Designing a minibinder against an ArsR regulatory protein

The surface covered by the binder was a largely nonpolar patch of helices and loops, bordered by glutamates and by an arginine-rich stretch running into a strand. It belongs to an ArsR regulatory protein from Nocardiopsis sp. JB363. All structures and binding effects described here were predicted by computation, and none was measured.

Target sequence: MASPEAESARAALPNAEGVEAVIETARAFADPTRLRISLALKGAGELCVSDLAWICSIRQNLASHHLRRLRAAALVGSRREGTVILYRLRPLAVELLGLLVPEPEDPAQGQG

Starting binder, 91 residues: GRLERRLERVMRRFERRLRRQPPTDVAGFIAAHNKAALQVDRIADEIRVAGGGEEAERLAERLSRAADRRFAPELRRLKRNLREAARRRAA

A model of the two together, with the target as the first chain:
């Protein structure tokens, strides 16, 4: 016999598709390099793969790999400007990152 | 054109799906958003493969921006709904 609280909790659970979507989103951020790439994009707005590779101190092919993972998780979009591809966070990703890694209000506090 | 109608179909499906689920269902929002965003990416990739060149890139970019202009207000609506629900629980 389930309590009213237990029945309410069961009714509030996401369906399987919703759970899987949340898991895929969490997995896309669950890598130190992908998180750093995502934070760089949030701060700069748009960056190409060579900028991201330099910022994160990784090779361009590794940065490209991580961007493909973020794109597959629907967290980034891209556009071409001349011969380079610029990446940006989609609005959902900006909001999620803001919750996970709040931006410091004081630049001196953000240096830690 | 045909690609714009295809994008419109994707975005209308996304918006209808949000209306059929609870207004504070964050997991459902993410599922709907991700499905739509990946379909938009597929359209953009098809444009790039089929056309090539600057015109194809401008079209792909235009469609991607159009989709983001539809995603953003729905995310804002979700945030408002969550805040309203929190206020009702606090009262």
């Amino acid at each position: 016999m389930a309590s009213p609280e237990a029945e309410s909790a069961r009714a509030a659970l996401p369906n399987a598709e919703g759970v899987e979507a949340v898991i895929e989103t969490a997995r896309a951020f669950a890598d130190p390099t992908r998180l750093r790439i995502s934070l760089a994009l949030k701060g700069a707005g748009e960056l190409c793969v060579s900028d991201l590779a330099w910022i994160c101190s990784i090779r361009q092919n590794l940065a490209s790999h991580h961007l493909r993972r973020l794109r597959a998780a629907a967290l980034v979009g891209s556009r071409r400007e001349g011969t380079v591809i610029l990446y940006r966070l989609r609005p959902l990703a900006v909001e999620l990152l803001g919750l996970l890694v709040p931006e410091p209000e004081d630049p001196a506090q953000g240096q830690g | 054109g045909r690609l714009e109608r295809r994008l419109e179909r994707v975005m209308r499906r996304f918006e209808r799906r949000l209306r059929r689920q609870p207004p504070t269902d964050v997991a459902g929002f993410i599922a709907a958003h991700n499905k739509a965003a990946l379909q938009v990416d597929r359209i953009a990739d098809e444009i790039r493969v089929a056309g090539g060149g600057e015109e194809a890139e401008r079209l792909a970019e235009r469609l991607s921006r159009a989709a983001d202009r539809r995603f953003a207000p729905e995310l804002r609506r979700l945030k408002r709904n969550l805040r309203e629900a929190a206020r009702r629980r606090a009262a």

The binder lay mainly on its second and third helices. Its Ile30 and Leu75 met the target's Leu92, while its Asp41, Asp45, Glu61 and Asp68 paired with target arginines. Each round changed the binder and was compared with the working design, the best so far, which stayed as it was unless a substitution was kept.

Round 1. Ile30 to Phe left predicted binding about the same and was not kept. In helix 2, the isoleucine had touched the target's Ala21 and Leu92, and the ring also reached Val22, Thr25 and Leu96. The wider nonpolar coverage brought no clear gain by itself.

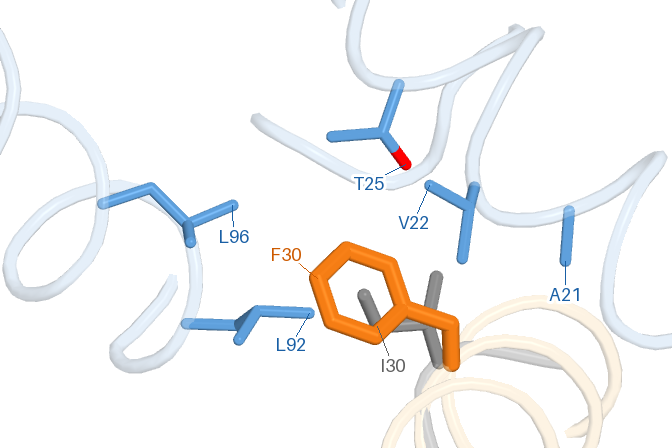
Ile30 to Phe beside target Ala21, Val22, Thr25, Leu92 and Leu96, with the old side chain gray, the new one orange and target residues blue. Only one of the repeated predictions is pictured each time, with dashes for its possible hydrogen bonds; some don't hold up in repeat predictions, and the text doesn't count them.

Round 2. Leu38 to Phe underperformed in silico. The helix 2 leucine had rested on the target's Ala72 and Ala74, whereas phenylalanine made no lasting contact. A rigid ring probably fitted these small residues less well.

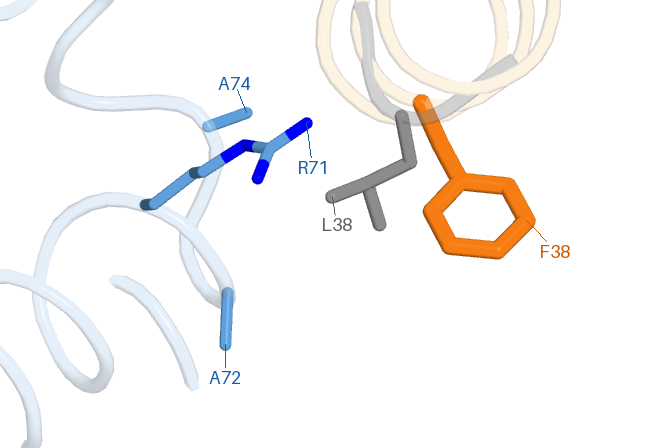
Leu38 to Phe near target Arg71, Ala72 and Ala74.

Round 3. Ile30 to Phe with Glu57 to Asp outperformed the working design in silico, and both were kept. The ring made the same contacts as before. In helix 3, the shorter acid traded a hydrogen bond to the backbone of target Arg80 for a salt bridge with that residue. Since Phe30 alone had been neutral, the gain probably came from Asp57 or from the combination.

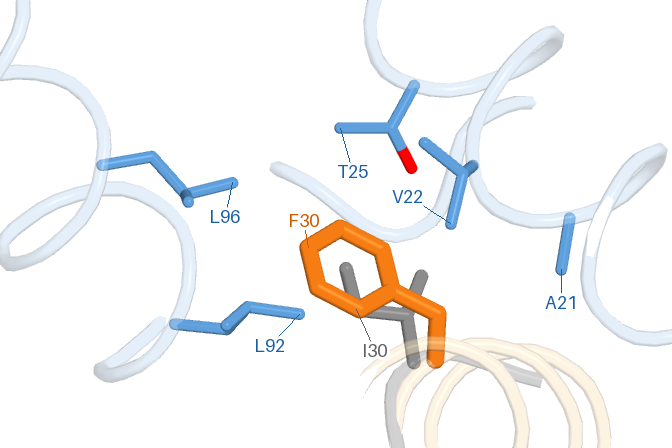
Ile30 to Phe among target Ala21, Val22, Thr25, Leu92 and Leu96.

Round 4. Ala27 to Leu with Asp57 to Tyr was predicted to impair binding severely. Leu27, in helix 2, added target Val22 to its contacts with Pro14 and Gly18, but the binder's Phe30 lost target Ala21, which suggested crowding. Tyr57 still lay against target Arg80, without the salt bridge. Either change could have been responsible.

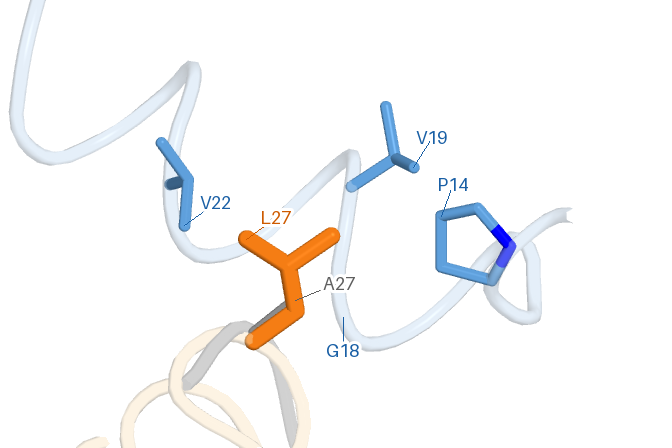
Ala27 to Leu near target Pro14, Gly18, Val19 and Val22.

Round 5. Glu61 to Asp together with Asp68 to Asn was predicted to improve binding, and both helix 3 changes were carried forward. Asp61 stayed against target Arg79. Asn68 made a hydrogen bond to target Arg90 in place of a salt bridge and a contact with Pro91, while the binder's Phe29 settled onto target Leu92. These shifts did not reveal which substitution helped.

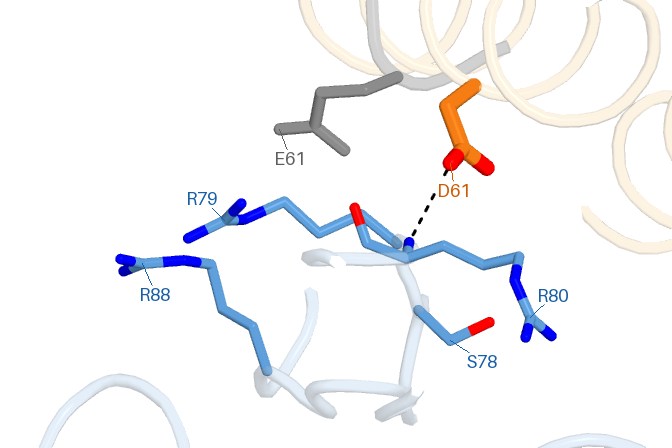
Glu61 to Asp beside target Ser78, Arg79, Arg80 and Arg88.

Round 6. Pro73 to Arg outperformed the working design in silico and was kept. Neither residue had a stable contact with the target. Elsewhere, the binder's Arg48 gained a hydrogen bond to the backbone of target Ser78, and its Phe29 eased off target Leu92. Proline lacks the backbone NH that a helix needs, so its removal may have steadied helix 3.

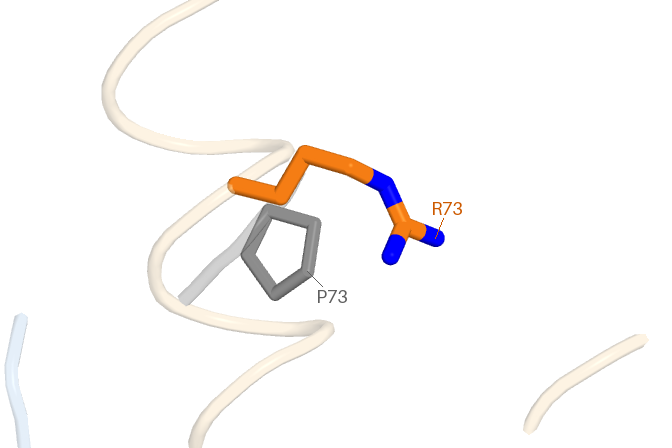
Pro73 to Arg, with no target residue near enough to draw.

Round 7. Phe30 to Ser with Leu75 to Met underperformed badly in silico. Serine only grazed the target's Ala21 and Leu92, and the binder's Arg48 lost its hydrogen bond. Met75, in helix 3, retained the leucine's contacts with target Leu92 and Glu95. The vacated nonpolar patch was the likelier cause, though the two changes were not separated.

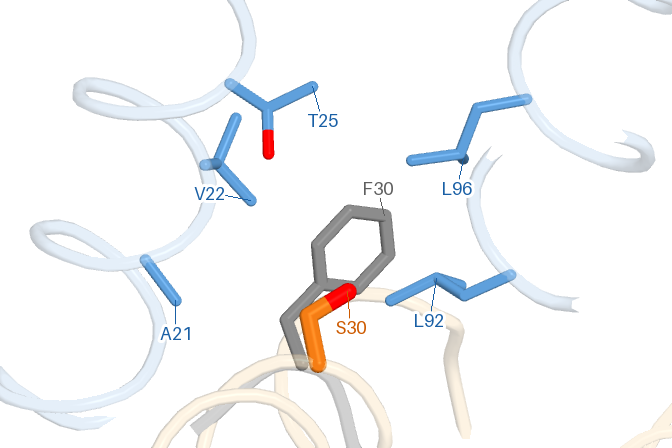
Phe30 to Ser facing target Ala21, Val22, Thr25, Leu92 and Leu96.

Round 8. Phe30 to Gln was predicted to impair binding greatly. Glutamine still reached the target's Ala21, Val22 and Leu92 and hydrogen-bonded to Thr25, but it lost Leu96. Isoleucine had done about as well as phenylalanine with less reach, so nonpolar character seemed to matter more than coverage.

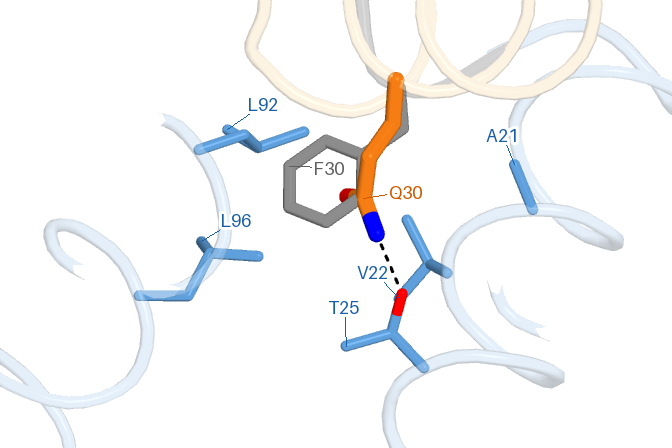
Phe30 to Gln among target Ala21, Val22, Thr25, Leu92 and Leu96.

Round 9. Asn68 to Lys with Ala72 to Ile underperformed by a wide margin in silico. Lysine gave up the hydrogen bond to target Arg90 and brought a positive charge near Arg88. Ile72, in helix 3, met target Pro91 as alanine had, and the binder's Arg48 lost its hydrogen bond. Repulsion and added bulk were both plausible causes.

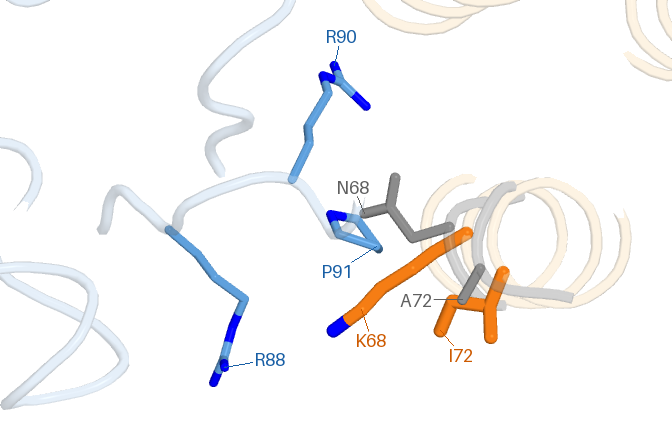
Asn68 to Lys and Ala72 to Ile near target Arg88, Arg90 and Pro91.

Round 10. Ala72 to Val alone was predicted to impair binding sharply. The contact with target Pro91 persisted, so the contacts gave no explanation. Valine, like isoleucine, branches close to the backbone, and may have been too bulky here or less comfortable in the helix.

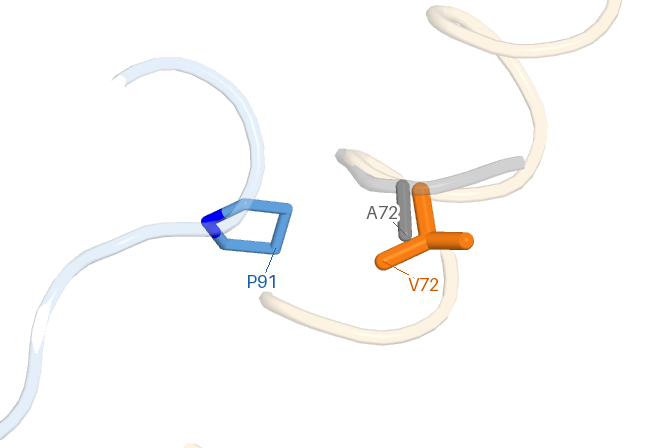
Ala72 to Val against target Pro91.

Round 11. Asp61 to Glu with Leu75 to Phe strongly underperformed in silico. The longer acid kept target Arg79 but came near the like charge of target Glu46. Phe75 held the leucine's partners, yet the binder's Lys79 no longer lay against target Glu95, perhaps displaced by the ring.

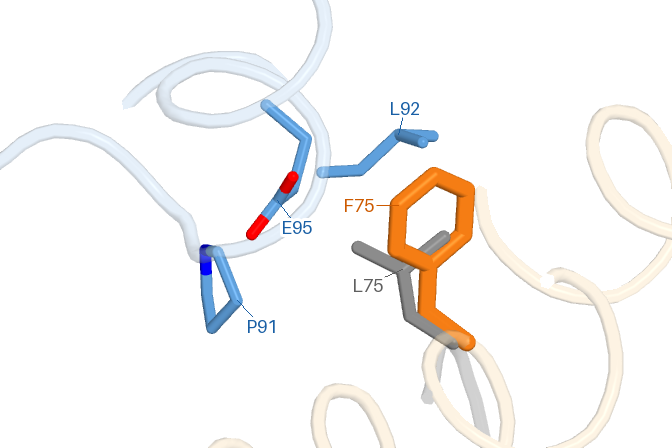
Leu75 to Phe beside target Pro91, Leu92 and Glu95.

Round 12. Asp41 to Lys with Asn68 to Ser was predicted to impair binding drastically, and the binder could not be placed reliably. Asp41, in helix 2, had bridged the target's Arg71 and Arg90, and Asn68 had also bonded to Arg90. A lysine between two arginines would probably be repelled, although the serine may have contributed.

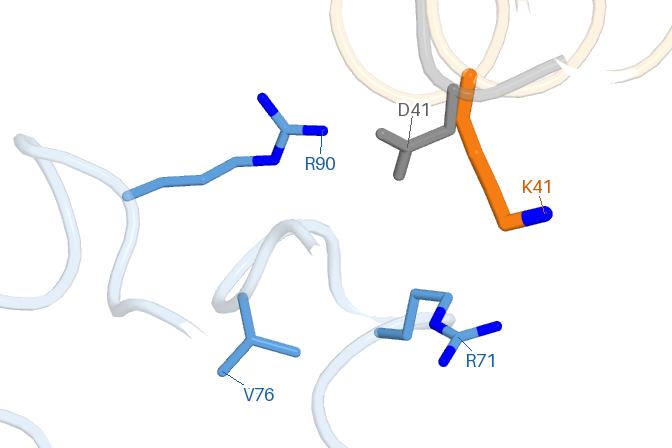
Asp41 to Lys near target Arg71, Val76 and Arg90, in an uncertain pose.

Round 13. Arg48 to His with Leu75 to Arg underperformed heavily in silico. His48, in helix 2, hydrogen-bonded to target Arg80 instead of Ser78. Arg75 formed a salt bridge with target Glu95 but left Leu92, and the binder's Asn68 lost its bond to target Arg90. The new polar contacts apparently did not repay those losses.

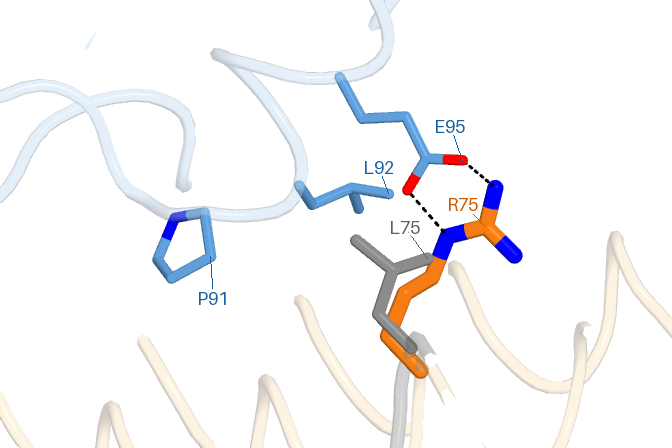
Leu75 to Arg near target Pro91, Leu92 and Glu95.

Round 14. Phe29 to Tyr made no real difference to predicted binding and was not kept. The tyrosine sat more firmly on target Leu92, which phenylalanine had only brushed. This helix 2 position seemed peripheral enough to tolerate a hydroxyl.

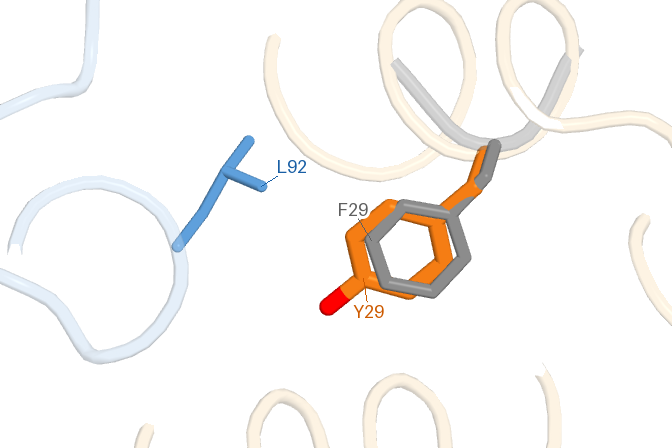
Phe29 to Tyr beside target Leu92.

Round 15. Ala31 to Thr with Asp61 to Trp was predicted to impair binding substantially. Thr31, in helix 2, still touched target Glu17, and Trp61 still touched Arg79, so the contacts did not explain the loss. Removing an acid beside the arginines, or branching at position 31, might have done so.

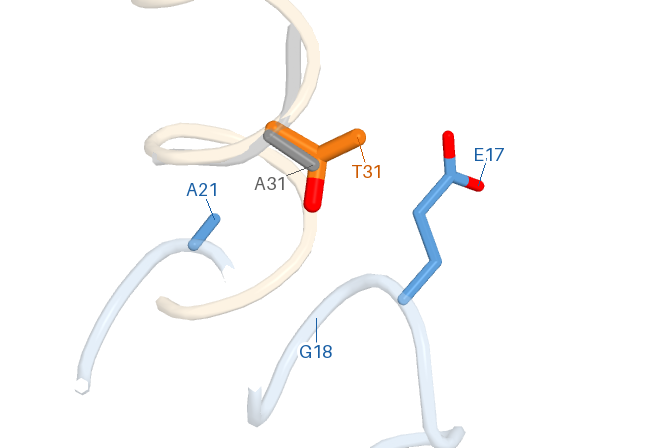
Ala31 to Thr near target Glu17, Gly18 and Ala21.

Round 16. Ala37 to Asp with Leu38 to Lys fell far short of the working design in silico. In helix 2, Asp37 gained a salt bridge with target Arg90, while Lys38 and the binder's Asn34 both engaged target Glu24. Position 38 again lost the target's Ala72 and Ala74, and that nonpolar fit may have been worth more than the added charge pairs.

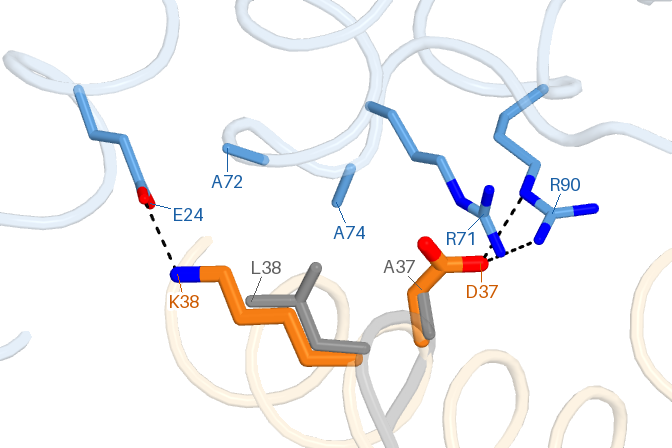
Ala37 to Asp and Leu38 to Lys near target Glu24, Arg71, Ala72, Ala74 and Arg90.

Round 17. Ala31 to Met with Asp41 to Ser was predicted to impair binding markedly. Serine offered a hydrogen bond to target Arg90 in place of both salt bridges. Met31 stayed on target Glu17, but the binder's Arg17, in helix 1, lost its salt bridge there. Lost charge pairing at either site could have accounted for the result.

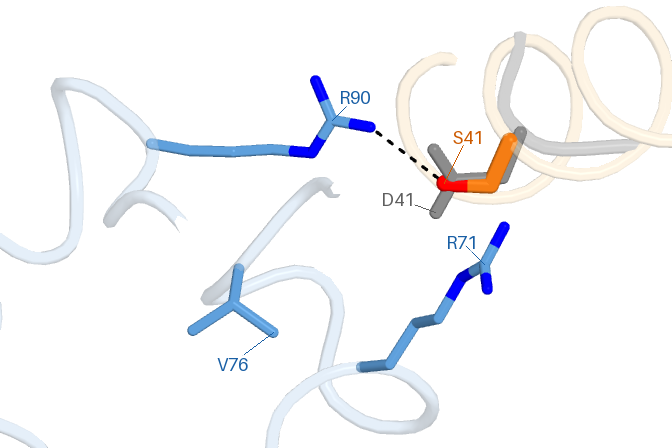
Asp41 to Ser near target Arg71, Val76 and Arg90.

Round 18. Asn34 to Tyr with Leu75 to Tyr underperformed severely in silico. Tyr34, in helix 2, touched target Ala73 rather than Ala74. Tyr75 kept the leucine's partners, but the binder's Lys79 lost its packing against target Glu95, as it had with Phe75. That repetition hinted that rings crowded this spot.

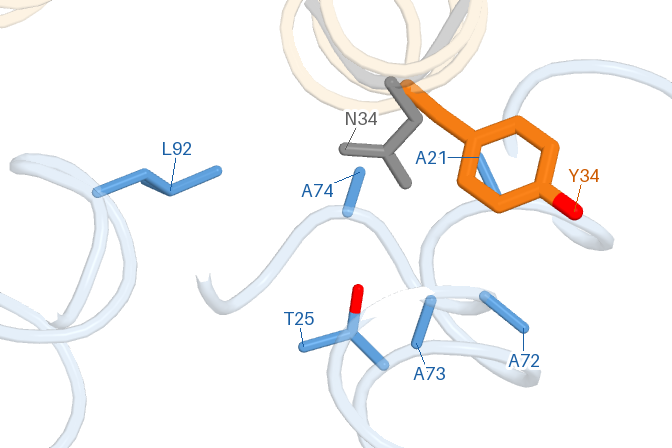
Asn34 to Tyr near target Ala72, Ala73, Ala74 and Leu92.

Round 19. Ala27 to Val with Asn34 to Arg was predicted to impair binding. Valine added target Val22, and arginine kept target Ala74 while hydrogen-bonding to the backbone of target Ala72. However, the binder's Arg48 came close to the like charge of target Arg80, which may have offset these gains.

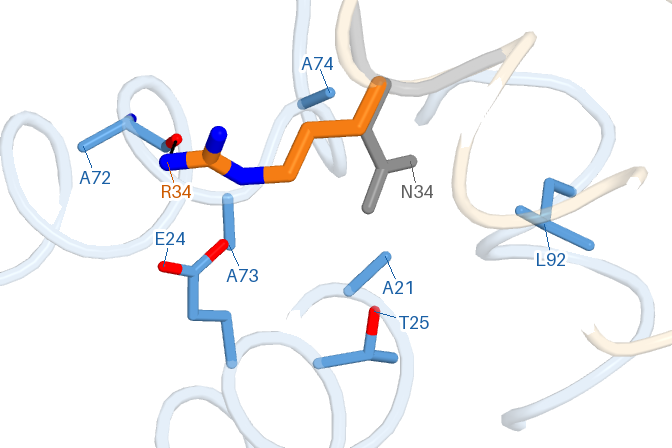
Asn34 to Arg near target Glu24, Ala72, Ala73 and Ala74.

The best design overall came from round 6, carrying Phe30, Asp57, Asp61, Asn68 and Arg73. It far outperformed the starting binder in silico, with a confidently modelled interface, although the Asp57 salt bridge seen in round 3 was absent from the final model.

Final binder: GRLERRLERVMRRFERRLRRQPPTDVAGFFAAHNKAALQVDRIADEIRVAGGGEEADRLADRLSRAANRRFARELRRLKRNLREAARRRAA

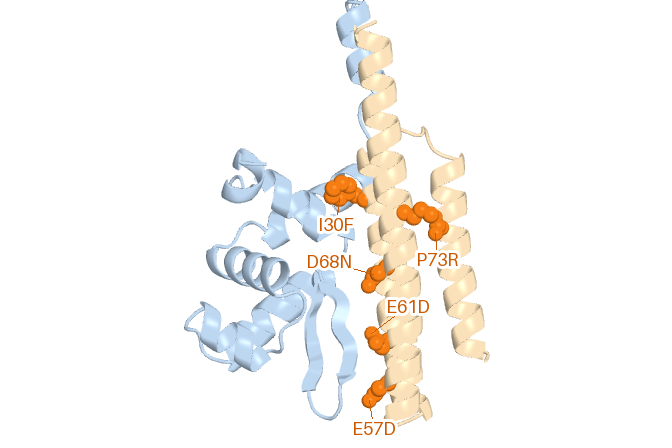
The final complex, with the target pale blue, the binder pale orange and side chains that differ from the start as orange spheres.

The predictions favored a closely fitted nonpolar centre: Phe or Ile at binder position 30 over the target's Ala21 and Leu92, Leu38 on the target's Ala72 and Ala74, and Leu75 beside target Leu92. They favored alanine at binder position 72, against target Pro91, and no proline at 73. Small residues at binder positions 27, 31 and 37 also looked preferable, though these were only changed in pairs.

Around that centre, the predictions favored acids or a neutral amide facing the target's arginines: Asp41 between Arg71 and Arg90, Asp57 by Arg80, Asp61 by Arg79 and Asn68 at Arg90. The binder's Asp45, Arg17 and Lys79 paired with the target's Arg71, Glu17 and Glu95 respectively, but were never varied. The changes to avoid, by these predictions, were polar side chains at binder position 30, rings at 38 and probably 75, branching at 72, and probably lysines facing the target's arginines.